# An antibody Fv against ribosomal protein bL17

The site on bL17, a protein of the bacterial large ribosomal subunit, mixes aliphatic side chains with charges of both signs across a set of strands and an adjoining helical surface. A binder has to cover the nonpolar parts without burying polar groups that have no partner.

Target sequence: MKNRKLGRDSAHRKALLRNLSTSLIVHGRIETTEKKAMELRSVADKLVTLAKRGDLHARREAAKIVFNVVADEKTGQTALQKLFDEVGPKYADRNGGYTRVIKTEMRRGDAAPMAIIEFV

Starting Fv: VH: EVQLVESGAEVKKPGASVKVSCKASGYTLTDYGMHWVRQAPGQRLEWMGWIRHLSGATKYSQKFQDRVTITRDTSASTAYMELSSLRSEDTAIYYCARLDYIIIITSGDYSARMKDYWGQGTLVTVSS VL: QSALTQPASVSGSPGQSITISCTGTSSDIGNGGYLSWFQQHPGKAPKLMLYDVSKRPSGVSSRFSGSKSGNTASLTISGLQAEDEADYYCSSIASDYTLVFGGGTKLTVL

Computed backbone of the complex, before any changes:
């Protein structure tokens, strides 16, 4: 299915998924709504697959998703560099299933169901 | 509700080993890491090491890396800390702790939360 | 350096405010944001009071606040109460989840 052309909700959702993807790379695990954690799984799989390939095309494709932010302030390593230099090599011998989702406790029913997504 | 229950107090002689257990309930043991922290009488807290959630990879304080082994038995929902070649200065209370730090990202919100759960502590006395 | 430096003791009277300092490096405190404070009563396990310098976990009184300036973090307890008498530890949580604790500060309520 092709996404509908850019509406406000679509652009906002795309920006949130980019932020989630970038933060997952920087931190290795993050918490968000359960629905977004499930959506992020396929995006994360795509990013790891690109990182394992490691060529210039793969870096350009990943850069369309991963924001240009600093992941390690001591070294100046960016999130994109971390994806290709650390995450990709870590999963060289694994084919798919690079993340898992852990449901977390609901706060008193006043918030959406939450989950942690993390690299395995 | 999350609870961490440690094994009972132990008395050991120098040169022996001790293995403290920490039984977790209210969550799946592999979903969160487990830290071990000790405190000798009247002394500061000392981090000994931890076991990472899913993978079970361990990291140890340089001070203890030659003598400490942290393990877990997922079927028993129990983490273990074993300290070998005991000395009198190893007399301390040994805590297991789950120290959750997580970045939270939702629509219009970027934050973090931290939550701690501690065992009751296990007194290990090393004397001749 | 991975050591976090705290005063050995501080004291105050009921109703007053007191501040406990914790000094480290830029990676421990400065831009880190991983600094936490723990309270420990005698014979009890530690309890998290603050994280990320100034954030309170659920259930911690707003009398406990935190700040930082440069490489020094501060825990401030306002409206001092007898039950605040305890040991207080700062700690830093590295990105790989390793912990470093300060030497601890004994708070006495006079």
């Amino acid at each position: 299915m092709k996404n509908r052309k850019l509406g406000r909700d679509s652009a906002h959702r795309k920006a949130l998924l980019r932020n989630l993807s970038t933060s997952l790379i920087v931190h290795g695990r993050i918490e968000t709504t359960e629905k977004k954690a499930m959506e992020l799984r396929s995006v994360a799989d795509k990013l790891v697959t690109l990182a394992k390939r490691g060529d210039l095309h793969a870096r350009r494709e990943a850069a369309k998703i991963v924001f240009n932010v600093v992941a390690d302030e001591k070294t100046g390593q960016t999130a994109l560099q971390k994806l290709f230099d650390e995450v990709g090599p870590k999963y060289a011998d694994r084919n798919g299933g690079y993340t898992r989702v852990i449901k977390t406790e609901m706060r008193r029913g006043d918030a959406a169901p939450m989950a942690i997504i993390e690299f395995v | 509700e999350v609870q961490l229950v440690e094994s009972g107090a132990e008395v050991k002689k120098p040169g022996a080993s001790v293995k403290v257990s920490c039984k977790a309930s209210g969550y799946t043991l592999t979903d969160y890491g487990m830290h071990w922290v000790r405190q000798a009488p009247g002394q500061r807290l000392e981090w000994m090491g931890w076991i990472r959630h899913l993978s079970g990879a361990t990291k140890y304080s340089q001070k203890f890396q030659d003598r400490v082994t942290i393990t877990r038995d997922t079927s028993a929902s129990t983490a273990y800390m074993e300290l070998s070649s005991l000395r009198s200065e190893d007399t301390a209370i040994y805590y297991c702790a789950r120290l959750d730090y997580i970045i939270i990202i939702t629509s219009g919100d970027y934050s973090a939360r931290m939550k701690d759960y501690w065992g009751q502590g296990t007194l290990v006395t090393v004397s001749s | 350096q991975s050591a976090l430096t705290q005063p050995a003791s501080v004291s105050g009277s009921p109703g007053q405010s007191i501040t406990i300092s914790c000094t480290g490096t830029s990676s421990d405190i400065g831009n880190g944001g991983y600094l936490s404070w723990f309270q420990q009563h005698p014979g009890k396990a530690p309890k998290l009071m603050l994280y990320d310098v100034s954030k309170r976990p659920s259930g911690v009184s707003s009398r406990f606040s935190g700040s930082k300036s440069g490489n020094t973090a501060s825990l401030t307890i306002s409206g001092l109460q007898a039950e605040d008498e305890a040991d207080y530890y700062c700690s830093s949580i590295a990105s790989d989840y390793t912990l470093v604790f300060g030497g601890g500060t004994k708070l006495t309520v006079l």

All structures and binding outcomes here are computational estimates, and none has been measured. Numbering runs sequentially along each chain and follows no antibody scheme. Binder residues are marked VH or VL. Each round modifies the reference, meaning the best design so far.

## CDR-H1 and CDR-H3 along the strands

Round 1 makes the substitution VH Y32F in CDR-H1, which improves predicted affinity. Both rings rest against target I116, while a contact between VH T106 and target M114 disappears. The tyrosine hydroxyl has no evident partner on the target, so removing it may make the ring cheaper to bury. This variant becomes the reference.

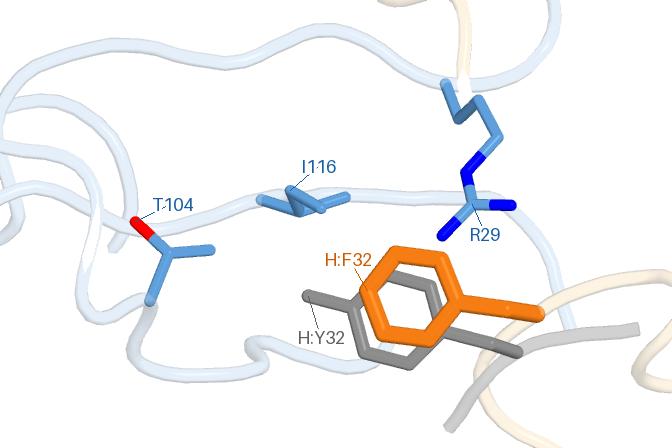
VH Y32F with target R29, T104 and I116, showing the old side chain in gray, the new one in orange and target residues in blue. These views use one predicted model apiece and draw its polar contacts as dashes; the discussion ignores those that don't recur across predictions.

Round 2 pairs VH I105K with VH D109E in CDR-H3, and predicted affinity is sharply down. In the reference, VH I105 lies against target L20 and I30, and its backbone hydrogen-bonds to target E31 and T32. VH D109 has no lasting contact. The variant cannot be placed reliably on the target. A charge forced into a nonpolar patch is a plausible cause, but the two substitutions are not tested separately. Neither is kept.

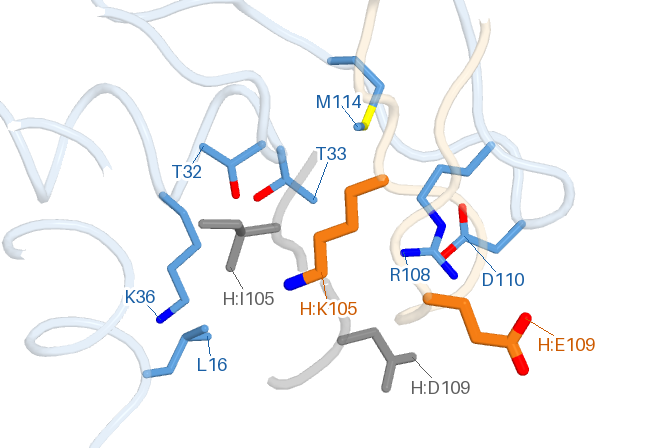
VH I105K and D109E, laid onto the reference pose, with target L16, T32, T33, K36 and M114.

Round 3 alters the binder by VH I105G alone, and its modelled grip loosens greatly. Again no dependable binding pose emerges. Glycine can in principle make the same backbone hydrogen bonds, but it offers nothing to target L20 and I30, and it probably leaves the loop too flexible to pair well with the strand. The isoleucine stays.

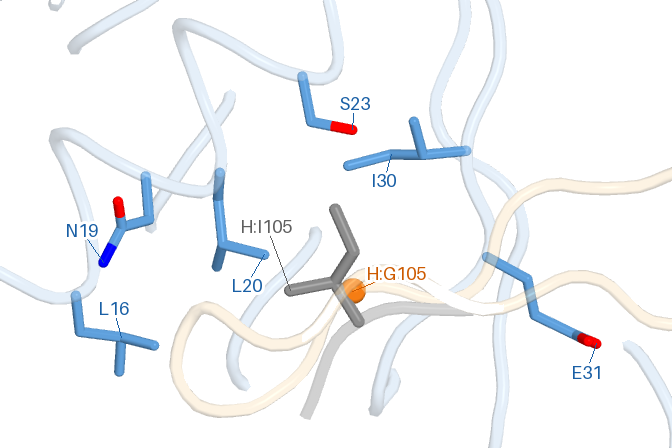
VH I105G with target L16, N19, L20, S23, I30 and E31.

In round 4, the computed affinity of the VH D31I variant comes out far behind the reference. The CDR-H1 aspartate forms a salt bridge with target R100 and touches target I102. Isoleucine keeps the backbone hydrogen bond to target R29 but meets target F119 and V120 in a shifted pose. VH T30 loses its bond to target R100, and VH F32 leaves target I116. The salt bridge appears to hold the loop in register, and the aspartate is retained.

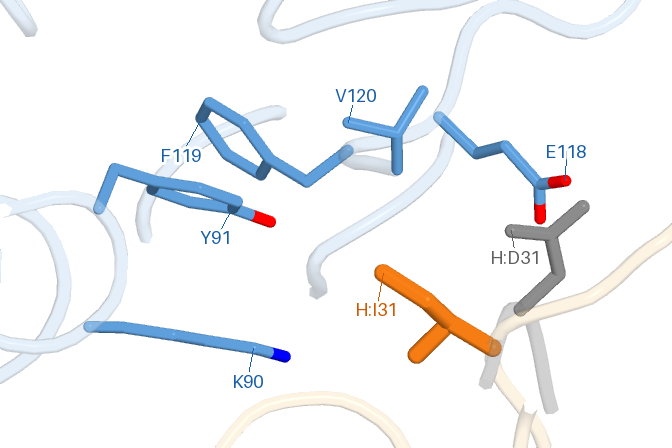
VH D31I, with the old binder laid onto the new pose, beside target K90, Y91, E118, F119 and V120.

## The helical flank and the strand face

Round 5 introduces VH Y110E in CDR-H3, and predicted binding improves. The tyrosine only grazes target H27, whereas glutamate hydrogen-bonds to both S23 and H27 on the target's helical flank. A flexible acceptor seems to suit these polar side chains better than a bulky ring. Elsewhere, VH T106 regains target M114 and VH R52 no longer sits near the like charge of target K90, although VH H53 loses its packing against target E118. The glutamate is carried forward.

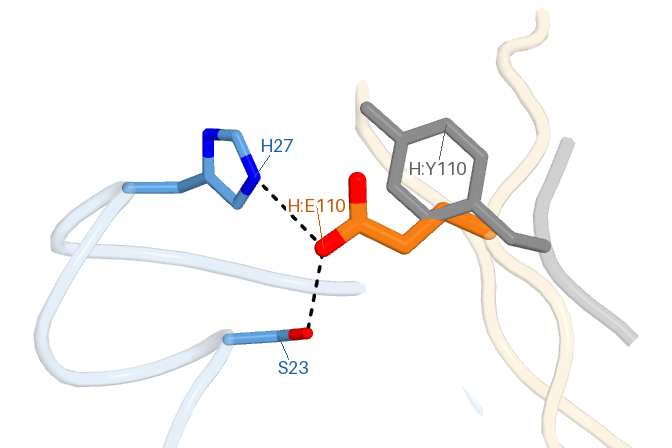
VH Y110E with target S23 and H27.

Round 6 modifies the binder through VH F32H, and its expected affinity falls steeply. Phenylalanine covers target I116, while the histidine variant has no well-defined pose from which to read contacts. A smaller, more polar ring is presumably a poor partner for that aliphatic side chain. The reference is unchanged.

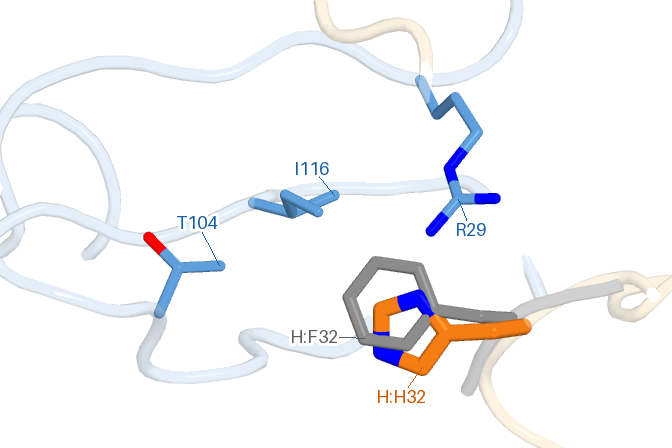
VH F32H, laid onto the reference pose, with target R29, T104 and I116.

Round 7 trims CDR-H3 with VH I104V, which improves predicted affinity. Valine leans on target E31 just as isoleucine does, and neighboring VH I103 loses contact with target I30. These contacts do not explain the gain. The valine joins the reference.

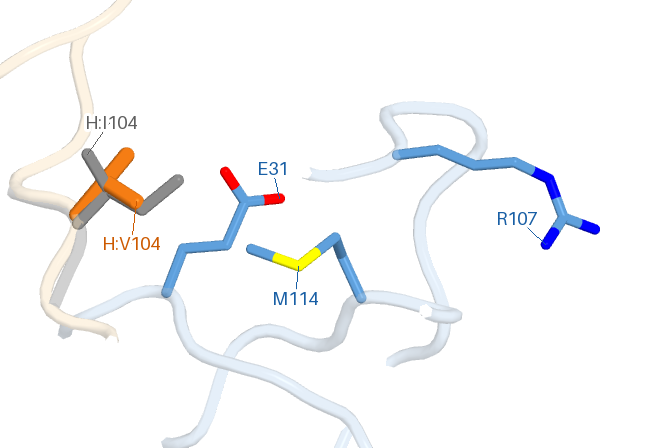
VH I104V with target E31, R107 and M114.

Round 8 enlarges the same position with VH V104F, and computed affinity is down. The ring keeps target E31 and also reaches target R107 and M114, while VL S58 gains a hydrogen bond to target R108. However, packing is lost between VH I105 and target I30, and between VH R113 and target E31. The added bulk may disturb neighbors that matter more than the new contacts, so valine stays.

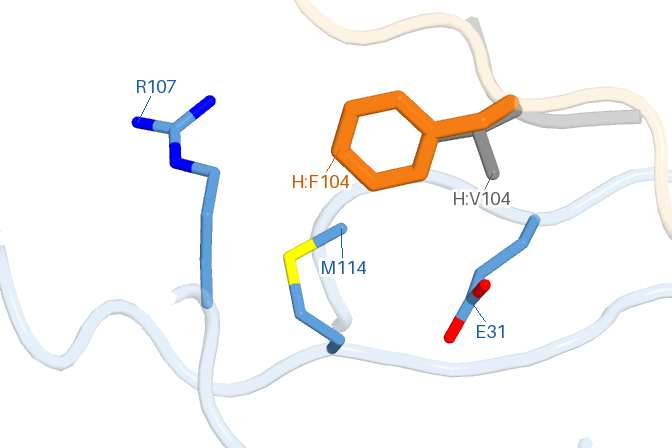
VH V104F with target E31, R107 and M114.

## The rim of the interface

Round 9 alters CDR-H1 by VH T30V, leaving the modelled grip about as it was. Threonine makes a backbone hydrogen bond to target R100, which valine merely brushes. That bond seems to contribute little by itself. The reference keeps threonine.

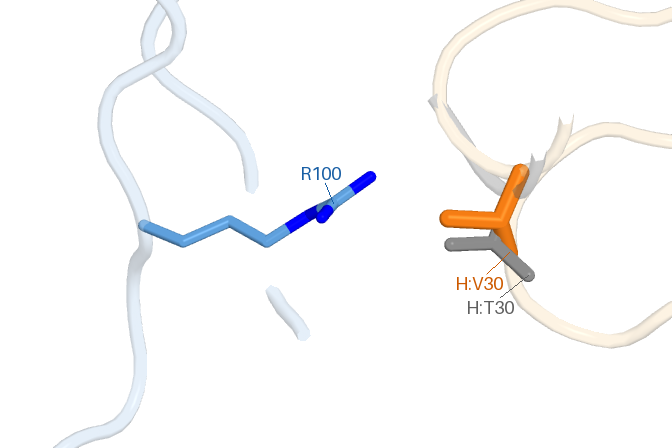
VH T30V with target R100.

In round 10, the predicted affinity of the VH S107R variant comes out roughly even with the reference. Both residues at this CDR-H3 position make only glancing contact with target L16, and VH R113 loses its packing against target E31. The position probably has enough room and solvent around it to accept a long, charged side chain. The substitution is not adopted.

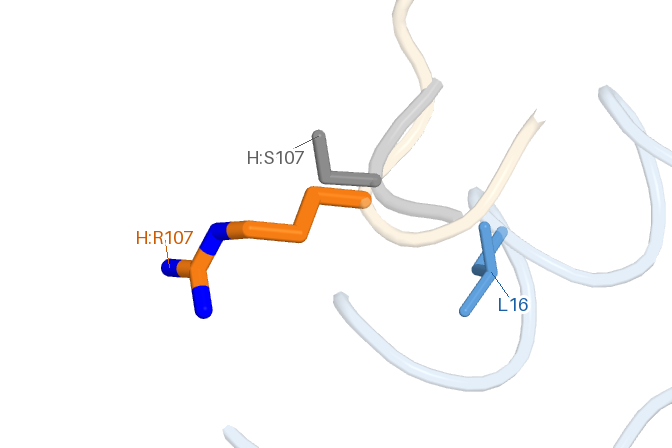
VH S107R with target L16.

## Around target R29, I30 and E31

Round 11 introduces VH F32L, and expected binding deteriorates markedly. Leucine settles against target R29 instead of target I116. Three nearby contacts also go: VH T30 with target R100, VH D31 with target I102, and VH H53 with target R29. Taken with tyrosine and histidine, this suggests that the position needs both the shape and the nonpolar character of a phenyl ring. Phenylalanine remains.

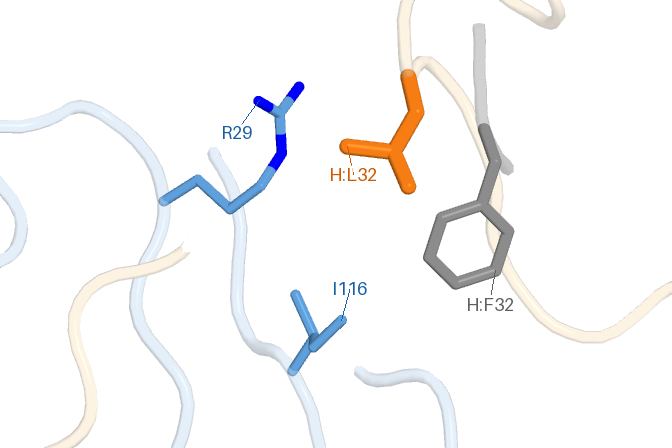
VH F32L with target R29 and I116.

Round 12 modifies both chains, through VH I105V and VL Y97Q, and predicted affinity rises. Valine preserves the packing against target L20 and I30 and the backbone bonds to target E31 and T32, in keeping with the preference of β-branched residues for extended strands. VL position 97, in CDR-L3, has no persistent target contact before or after. The contacts reveal no cause for the gain, and neither substitution can be credited alone. Both are carried forward.

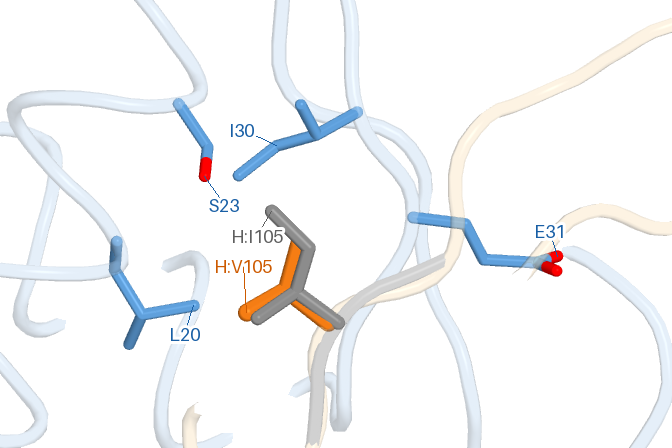
VH I105V with target L20, S23, I30 and E31.

Round 13 places VH H53W in CDR-H2, which greatly weakens computed affinity. Histidine lies against target R29 and hydrogen-bonds to target E118, whereas tryptophan holds no stable contact. VH D31 loses both its salt bridge to target R100 and its contact with target I102. VH T30 trades its bond to target R100 for packing against target I102, and VH R52 approaches the like charge of target R29. The indole is likely too large for this spot, and histidine is kept.

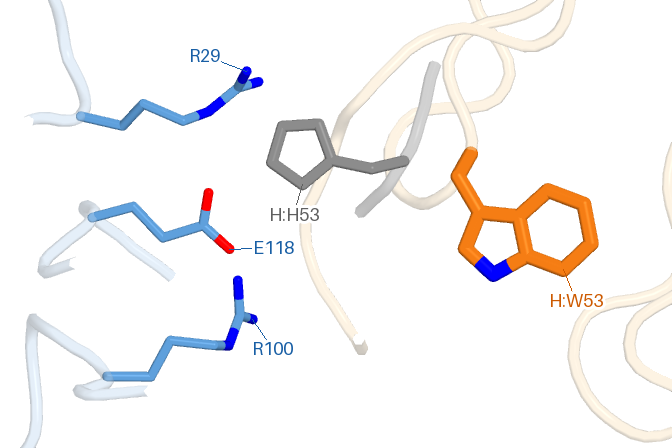
VH H53W with target R29, R100 and E118.

Round 14 makes VH I102N in CDR-H3, and predicted affinity is far down. The isoleucine nestles among target R29, E31 and I116, while the asparagine variant yields no trustworthy pose. Although two of those neighbors are charged, their hydrocarbon stems probably combine with target I116 into a nonpolar seat that an amide fills poorly. The substitution is dropped.

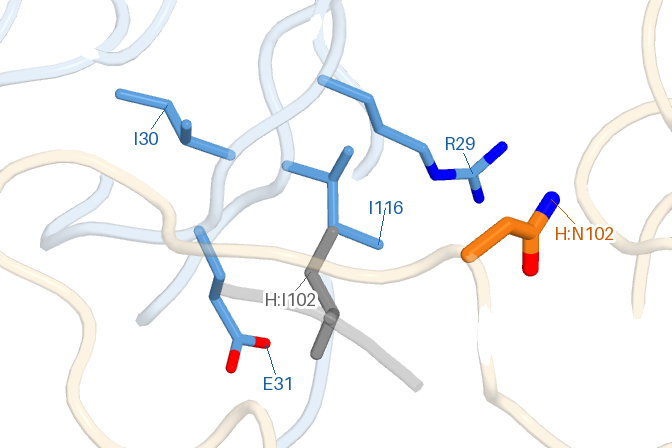
VH I102N, laid onto the reference pose, with target R29, I30, E31 and I116.

## The whole interface

The best design overall is the round 12 variant, carrying VH Y32F, I104V, I105V and Y110E together with VL Y97Q. It is predicted to bind far better than the starting Fv, and its interface is modelled with confidence.

Final Fv: VH: EVQLVESGAEVKKPGASVKVSCKASGYTLTDFGMHWVRQAPGQRLEWMGWIRHLSGATKYSQKFQDRVTITRDTSASTAYMELSSLRSEDTAIYYCARLDYIIVVTSGDESARMKDYWGQGTLVTVSS VL: QSALTQPASVSGSPGQSITISCTGTSSDIGNGGYLSWFQQHPGKAPKLMLYDVSKRPSGVSSRFSGSKSGNTASLTISGLQAEDEADYYCSSIASDQTLVFGGGTKLTVL

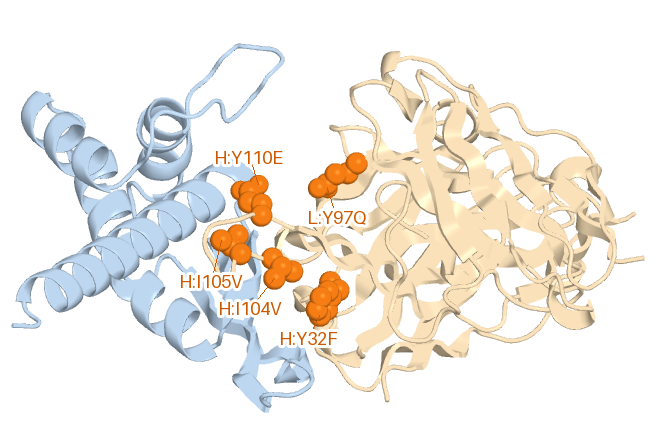
The final complex, with the target in pale blue, the binder in pale orange and side chains that differ from the start as orange spheres.

The predictions favor an interface carried by VH, with the backbone of VH I103 and V105 paired against target E31. Along this stretch they prefer β-branched, nonpolar side chains: isoleucine at VH 102, a compact valine at VH 104, and valine or isoleucine at VH 105. They also favor phenylalanine at VH 32 over target I116. The preferred design surrounds this packing with polar pairs: VH D31 with target R100, VH H53 with target E118, and VH E110 with target S23 and H27. It also retains a salt bridge to target E31 from VH R113, a position that is never varied.

The models disfavor glycine or polar residues in the nonpolar seats, leucine or histidine at VH 32, replacing the VH 31 acid with a hydrophobe, and large rings at VH 53 or 104. The substitutions tried at VH 30 and 107 make little predicted difference.